Sequence changes in a nanobody designed against a bacterial YlxR family protein

Target, YlxR family protein: MEKTTPLRTCIACRRKENRTTLLRIARDTDGRLGLWKGSGRSAYCHPTAACFEAALGKGRLERALRGPVTPPEREALKTEIVCQLR

Starting nanobody, numbered sequentially like the target: QVQLVESGGGSAQPGGSLRLSCAVSGSGLIILLMGWFRQAPGKQRELVARIIIIISLTNYADSVKGRFTISRDNGWNTVYLQSNSLKPEDSAVYYCNVFMAPNFYSPRYDYWGQGTQVTVSS

This is the structural model for those sequences.
């Protein structure tokens, strides 16, 4: 059975994938960077070391989210990923 | 279907080294976590070392820090445990463990190897 899902582009490798296969990164209503929580502009990347590391490189998240992204925010995102895998 | 092939166990002298490996195969799933647990007779299974693949984060049990190193081969889905400065208290059955899923948000599948004995003589 085929399932149609919107395609999104990985900000690291630029390949298009079904949205459900990608990490979805966004700012919440308080402006906090993290995994998407129901609203806000999203950035997408493959859940792989290579793509995630590249996505955290300068400019990638900033362009996708249209705003500055600080080193502490990048570290908090990693912490959230750890929590989701526990 | 997922298969885990463990190797590298055996006997060592105190102060010696062993290198454990676990090759993981399977299609359609991504590996989220890879690691090693161990269980000595009469004890509960305990985490030895783990790597969270997406962020390349390693965790070690306090009892092995500085002596054991977990690593992986990106191209072949193989995880290694380099176990140096072995002590008799490291004697246990060591189990390879992986969490895999179709994607990050899907339910995870938890796979375990059959275990390999490590024995450090006194």
């Amino acid at each position: 059975m085929e399932k149609t899902t919107p395609l999104r582009t990985c900000i690291a490798c630029r390949r298009k994938e079904n949205r459900t296969t990608l990490l979805r990164i966004a700012r919440d209503t308080d402006g906090r960077l993290g995994l998407w929580k129901g609203s806000g502009r999203s950035a997408y990347c493959h859940p792989t070391a290579a793509c995630f590391e590249a996505a955290l490189g300068k400019g990638r998240l900033e362009r996708a989210l249209r705003g500055p992204v600080t080193p502490p925010e990048r570290e908090a995102l990693k912490t959230e990923i750890v929590c989701q895998l526990r | 279907q997922v298969q885990l092939v463990e190797s590298g166990g055996g006997s060592a002298q105190p102060g010696g080294s062993l290198r454990l490996s676990c090759a993981v195969s399977g299609s359609g799933l991504i590996i989220l976590l890879m690691g090693w647990f161990r269980q000595a007779p009469g004890k509960q299974r305990e985490l030895v070392a783990r790597i969270i693949i997406i962020i390349s984060l390693t965790n070690y049990a306090d009892s092995v820090k500085g002596r054991f190193t977990i690593s992986r081969d990106n191209g072949w889905n193989t995880v290694y445990l380099q176990s140096n400065s072995l002590k008799p208290e490291d004697s246990a059955v060591y189990y390879c463990n992986v969490f895999m899923a179709p994607n990050f948000y899907s339910p995870r599948y938890d796979y375990w190897g059959q275990g390999t004995q490590v024995t450090v003589s006194s």

All structures and binding outcomes here are computed predictions, not measurements.

1. The starting nanobody, the first parent, receives L to D at position 32 and I to V at position 52, where the old residues touch target L85 and V82, respectively. The design is predicted to bind far more weakly and is discarded. No reliable pose emerges, possibly because aspartate puts a charge against nonpolar L85.

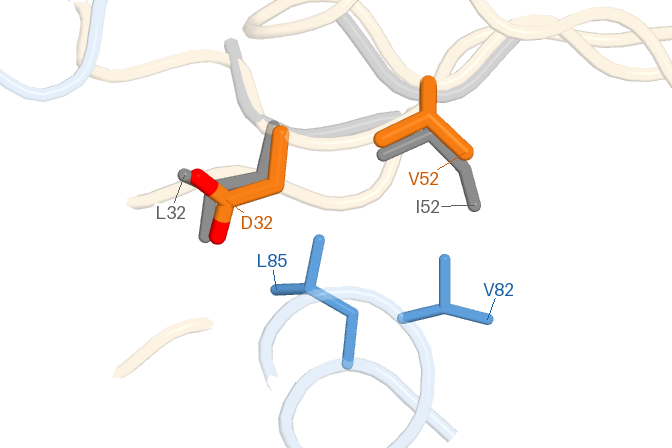
L to D at 32 and I to V at 52, overlaid on the parent's pose near target V82 and L85, with old side chains gray, new ones orange and target residues blue. In every panel, a dashed line is a polar contact in that particular model; the text follows the consensus of the predictions, so the two can differ.

2. I to V at position 53 and S to K at position 56 alter CDR2 residues that only graze target A49. The modelled interaction gets stronger, and this design becomes the parent. Binder K56 rests against A49 and forms a salt bridge with target E53. That charge pairing is a likely source of the gain, although V53, still marginal to the interface, may contribute.

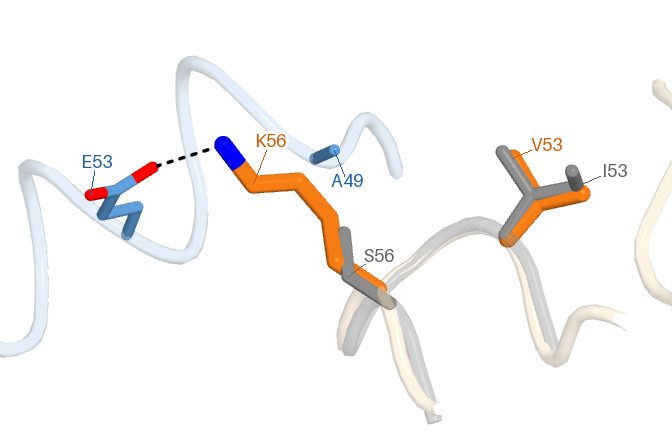
I to V at 53 and S to K at 56, with target A49 and E53.

3. I to L at position 55 accompanies F to L at position 104. Binder I55 contacts target F52, K78 and I81, while F104 contacts target L23, L35, I81, Q84 and L85. The pair is computed to be highly unfavorable, so the parent stays. Binder L55 loses I81, and L104 shifts to target L22, L23 and P47, with a backbone hydrogen bond to T20. Binder Y105 and R108 lose their hydrogen bonds to the target backbone, suggesting that CDR3 is unseated.

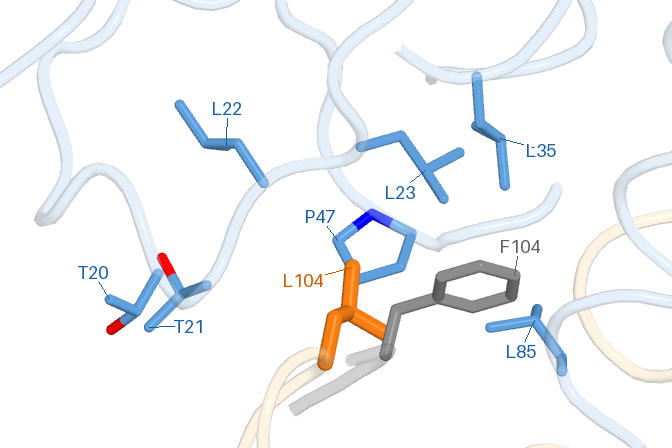
F to L at 104, with target T20, L22, L23 and P47.

4. The changes are L to P at position 32, which touches target L85, and R to L at position 108, which hydrogen-bonds to the backbone of target Q84. Predicted binding is much weaker, and neither is kept. The binder cannot be placed with confidence; proline may distort CDR1, and a leucine side chain cannot supply the hydrogen bond.

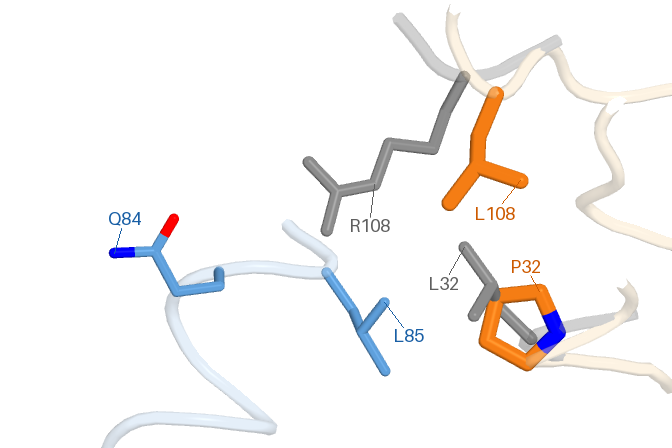
L to P at 32 and R to L at 108, overlaid on the parent's pose near target Q84 and L85.

5. This design has I to L at position 54, which lies against target P47 and F52, and K to W at position 56, which contacts target A49 and E53. It is predicted to bind more weakly and is dropped. Binder W56 keeps A49 but loses the salt bridge. Binder L54 adds target L23, T48 and I81, while binder I55 loses I81. The wider packing apparently fails to offset these losses.

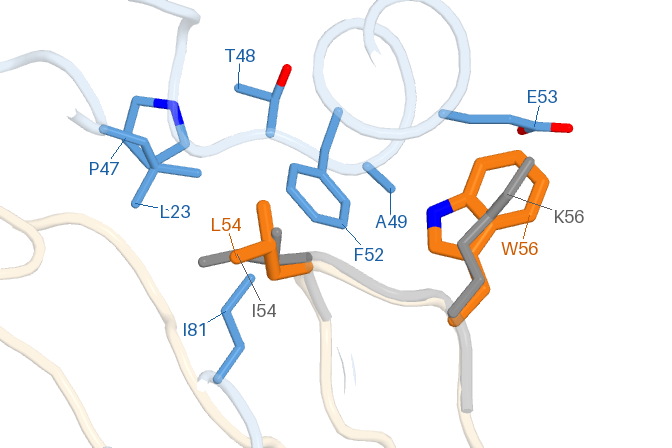
I to L at 54 and K to W at 56, with target P47, A49, F52 and E53.

6. I to Y at position 54 and I to L at position 55 replace neighbors that together cover target P47, F52, K78 and I81. The modelled interaction gets far weaker, leaving the parent in place. No dependable pose results, perhaps because tyrosine is too bulky here or leucine has an unsuitable shape.

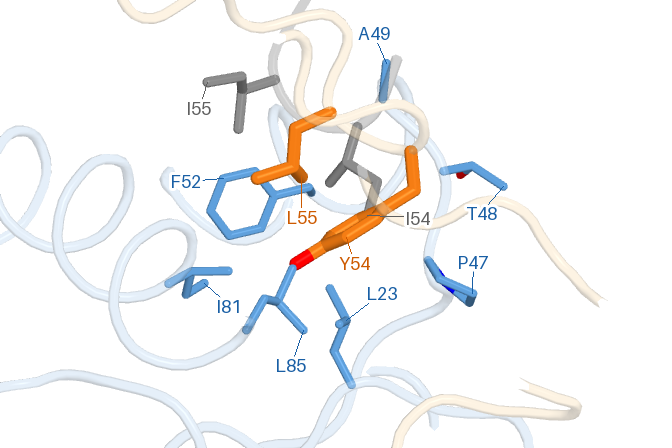
I to Y at 54 and I to L at 55, with target P47, F52 and I81.

7. G to N at position 28 alters a residue with no stable target contact, and F to L at position 99 alters one that brushes target L85. The combination is computed to be favorable and becomes the parent. Contacts at both positions are unchanged and do not explain the gain.

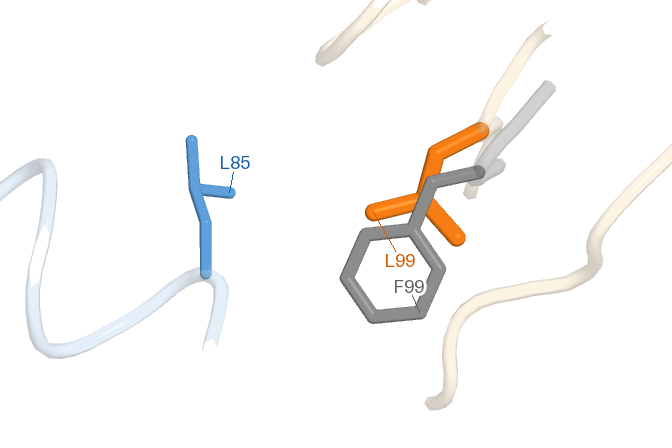
F to L at 99, with target L85.

8. I to V at position 52, which touches target V82, joins I to V at position 55, which touches target F52, K78 and I81. The design is predicted to bind more tightly, and both changes carry forward. The valines preserve these contacts. Valine is shorter than isoleucine but likewise beta-branched, so one or both may fit more comfortably.

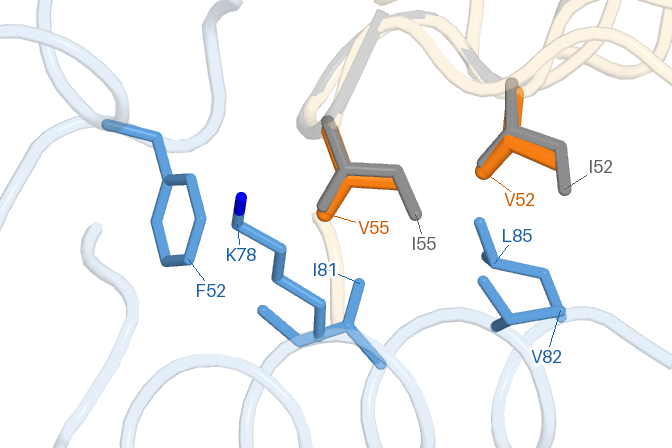
I to V at 52 and 55, with target F52, K78, I81 and V82.

9. Next come I to P at position 30, which contacts target P47, and V to F at position 55, which contacts target F52, K78 and I81. Predicted binding weakens sharply, and the parent stays. Binder P30 loses its contact, while F55 adds target V82. New hydrogen bonds form to target A49 and R86, but binder I54 leaves F52 and I81, and the K56 salt bridge breaks. The larger ring may displace CDR2, though proline could also contribute.

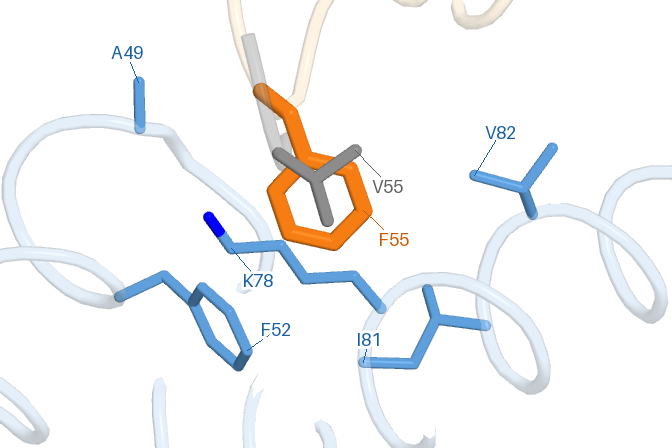
V to F at 55, with target F52, K78, I81 and V82.

10. I to L at position 30, which rests on target P47, is paired with L to H at position 57, which skims target V82. The modelled interaction is about as strong as before, and the parent is retained. Binder L30 keeps P47 and H57 settles against V82, but binder I54 and F104 lose target I81. Gains and losses may cancel.

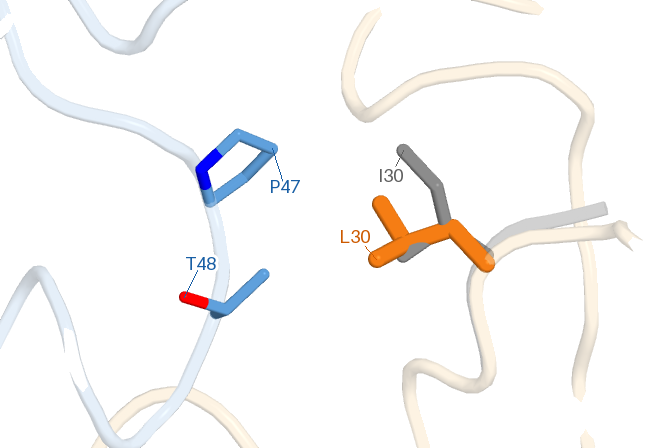
I to L at 30, with target P47 and T48.

11. I to L at position 30, beside target P47, now comes with F to T at position 104, whose ring spans target L23, L35, P47, I81, Q84 and L85. The design is predicted to bind far more weakly and is discarded. Binder L30 keeps its contact, but T104 reaches only L23. Since design 10 tolerates L30, loss of the ring's broad nonpolar surface is the likely cause.

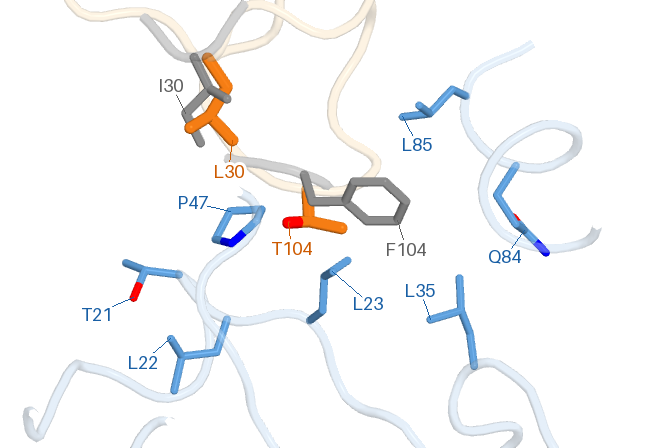
F to T at 104 and I to L at 30, with target L23, L35, P47 and L85.

12. N to L at position 59, which has no lasting target contact, accompanies F to A at position 104, which covers the patch around target L23 and I81. The pair is computed to be strongly unfavorable and is not kept. No reliable pose is found. Alanine presumably leaves the patch uncovered, although the effect of binder L59 is not separated.

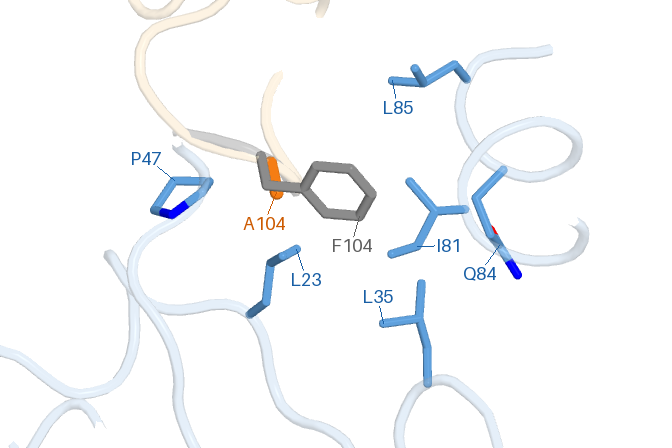
F to A at 104, with target L23, L35, I81 and L85.

13. The changes are V to W at position 55, which sits against target F52, K78 and I81, and R to Y at position 108, which in this parent only grazes target Q84 and L85. The modelled interaction gets much weaker, and both are dropped. The pose is uncertain. Crowding by tryptophan would agree with design 9, but the tyrosine may also matter.

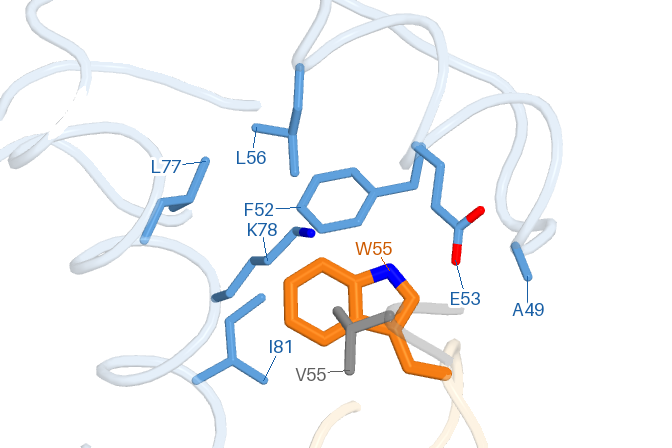
V to W at 55, with target F52, K78 and I81.

14. I to L at position 54 and V to I at position 55 replace residues that both touch target F52 and I81. Weaker binding is predicted, so the parent stays. Binder L54 again adds target L23 and T48, while I55 loses I81 and binder F104 loses target P47 and L85. As in design 5, leucine seems to gain contacts at its neighbors' expense.

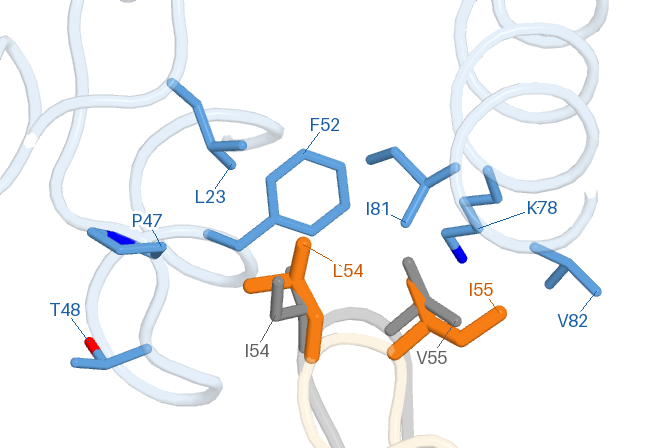
I to L at 54 and V to I at 55, with target L23, T48, F52 and I81.

15. L to N at position 32 and L to F at position 99 affect residues that touch target L85, the latter only lightly. They are computed to be very unfavorable and are discarded. Binder N32 still meets L85, whereas F99 has no stable contact. A polar amide probably suits that leucine poorly, and reversing part of design 7 may add to the cost.

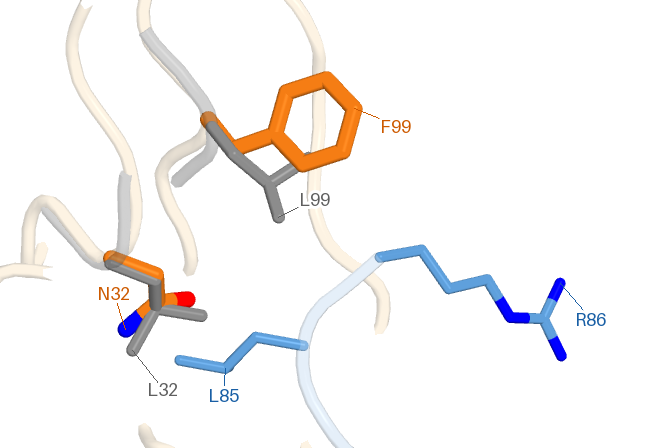
L to N at 32 and L to F at 99, with target L85 and R86.

16. L to D at position 32, against target L85, joins L to K at position 57, at the edge of target V82. The design is predicted to bind much more weakly and is dropped. Binder K57 gains a salt bridge with target E75 and contact with K78, while D32 remains against L85. The cost of shielding aspartate from water plausibly outweighs the new bridge.

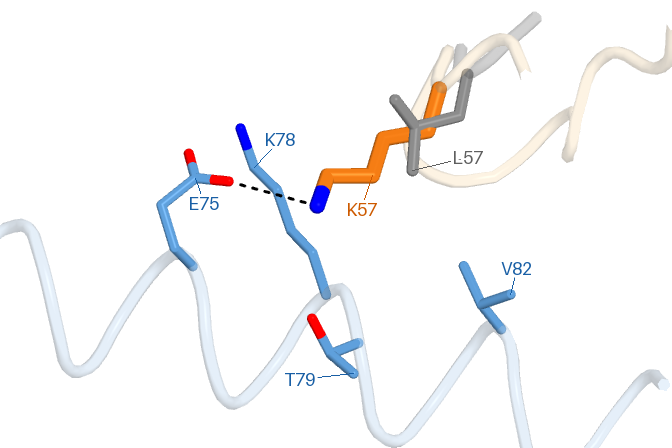
L to K at 57, with target E75, K78 and V82.

17. This design carries I to F at position 54, which touches target P47, F52 and I81, and Y to N at position 105, which hydrogen-bonds to the backbone of target R24. The modelled interaction gets far weaker, and the parent stands. Binder N105 bonds to the backbone of target T20 instead. Binder F54 spreads onto target L23 and T48, while binder F104 loses I81 and Q84, suggesting that the rings compete for space.

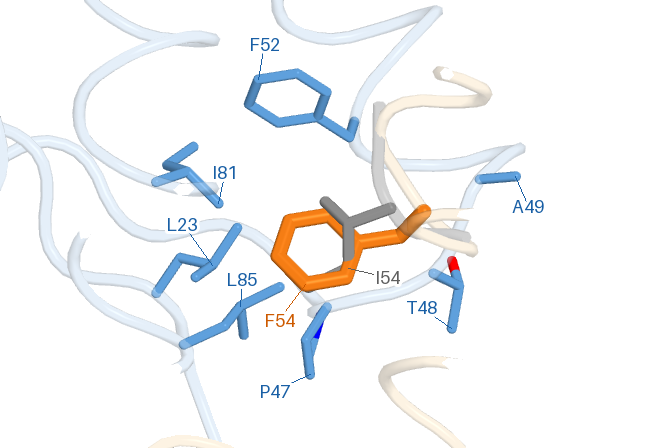
I to F at 54, with target L23, P47, F52 and I81.

18. V to I at position 53 and L to Y at position 57 enlarge residues that lightly touch target A49 and V82, respectively. Predicted binding is far weaker, and neither change is kept. Binder Y57 now lies against V82, but binder W76, N103 and F104 lose target A49, T21 and P47, respectively. The added bulk may shift the whole nanobody.

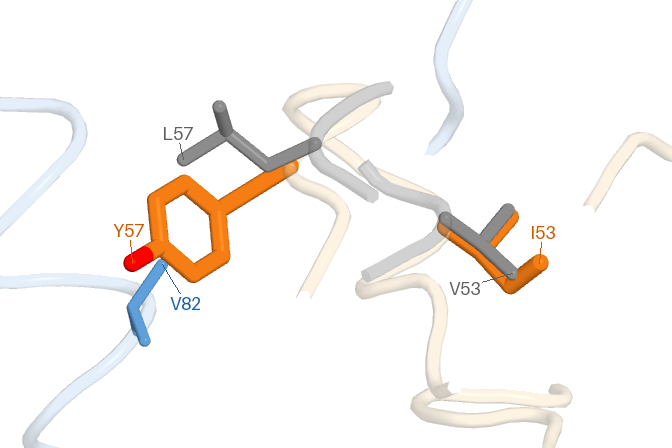
V to I at 53 and L to Y at 57, with target V82.

Design 8 is the best overall and is predicted to bind far more tightly than the start, with a confidently modelled interface. It carries N28, V52, V53, V55, K56 and L99.

Final sequence: QVQLVESGGGSAQPGGSLRLSCAVSGSNLIILLMGWFRQAPGKQRELVARIVVIVKLTNYADSVKGRFTISRDNGWNTVYLQSNSLKPEDSAVYYCNVLMAPNFYSPRYDYWGQGTQVTVSS

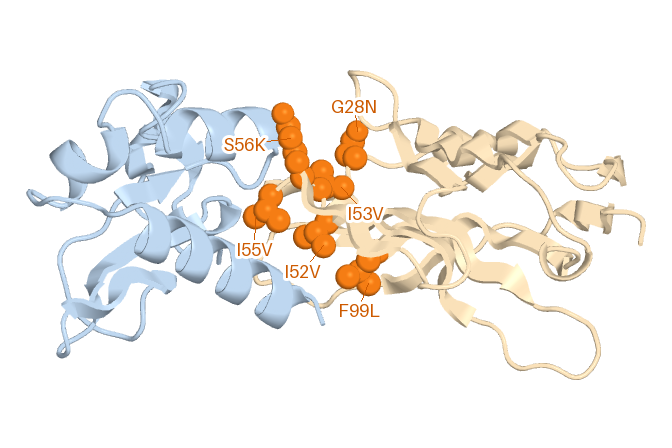
The final complex, with the target pale blue, the binder pale orange and side chains that differ from the start as orange spheres.

The predictions favor a mostly nonpolar interface with closely fitted side chains, although paired changes leave individual contributions uncertain. In CDR3, they favor aromatic F104 across target L23, L35, P47, I81, Q84 and L85, with binder Y105 bonding to the backbone of target R24. In CDR1, they favor aliphatic residues at 30 and 32, against target P47 and L85. In CDR2, they favor compact, beta-branched residues at 52, 54 and 55, covering target V82, F52 and I81, and lysine at 56 opposite target E53. They disfavor polar residues or proline at 32, smaller residues at 104, and leucine or aromatic rings at 54 and 55, even where these add contacts.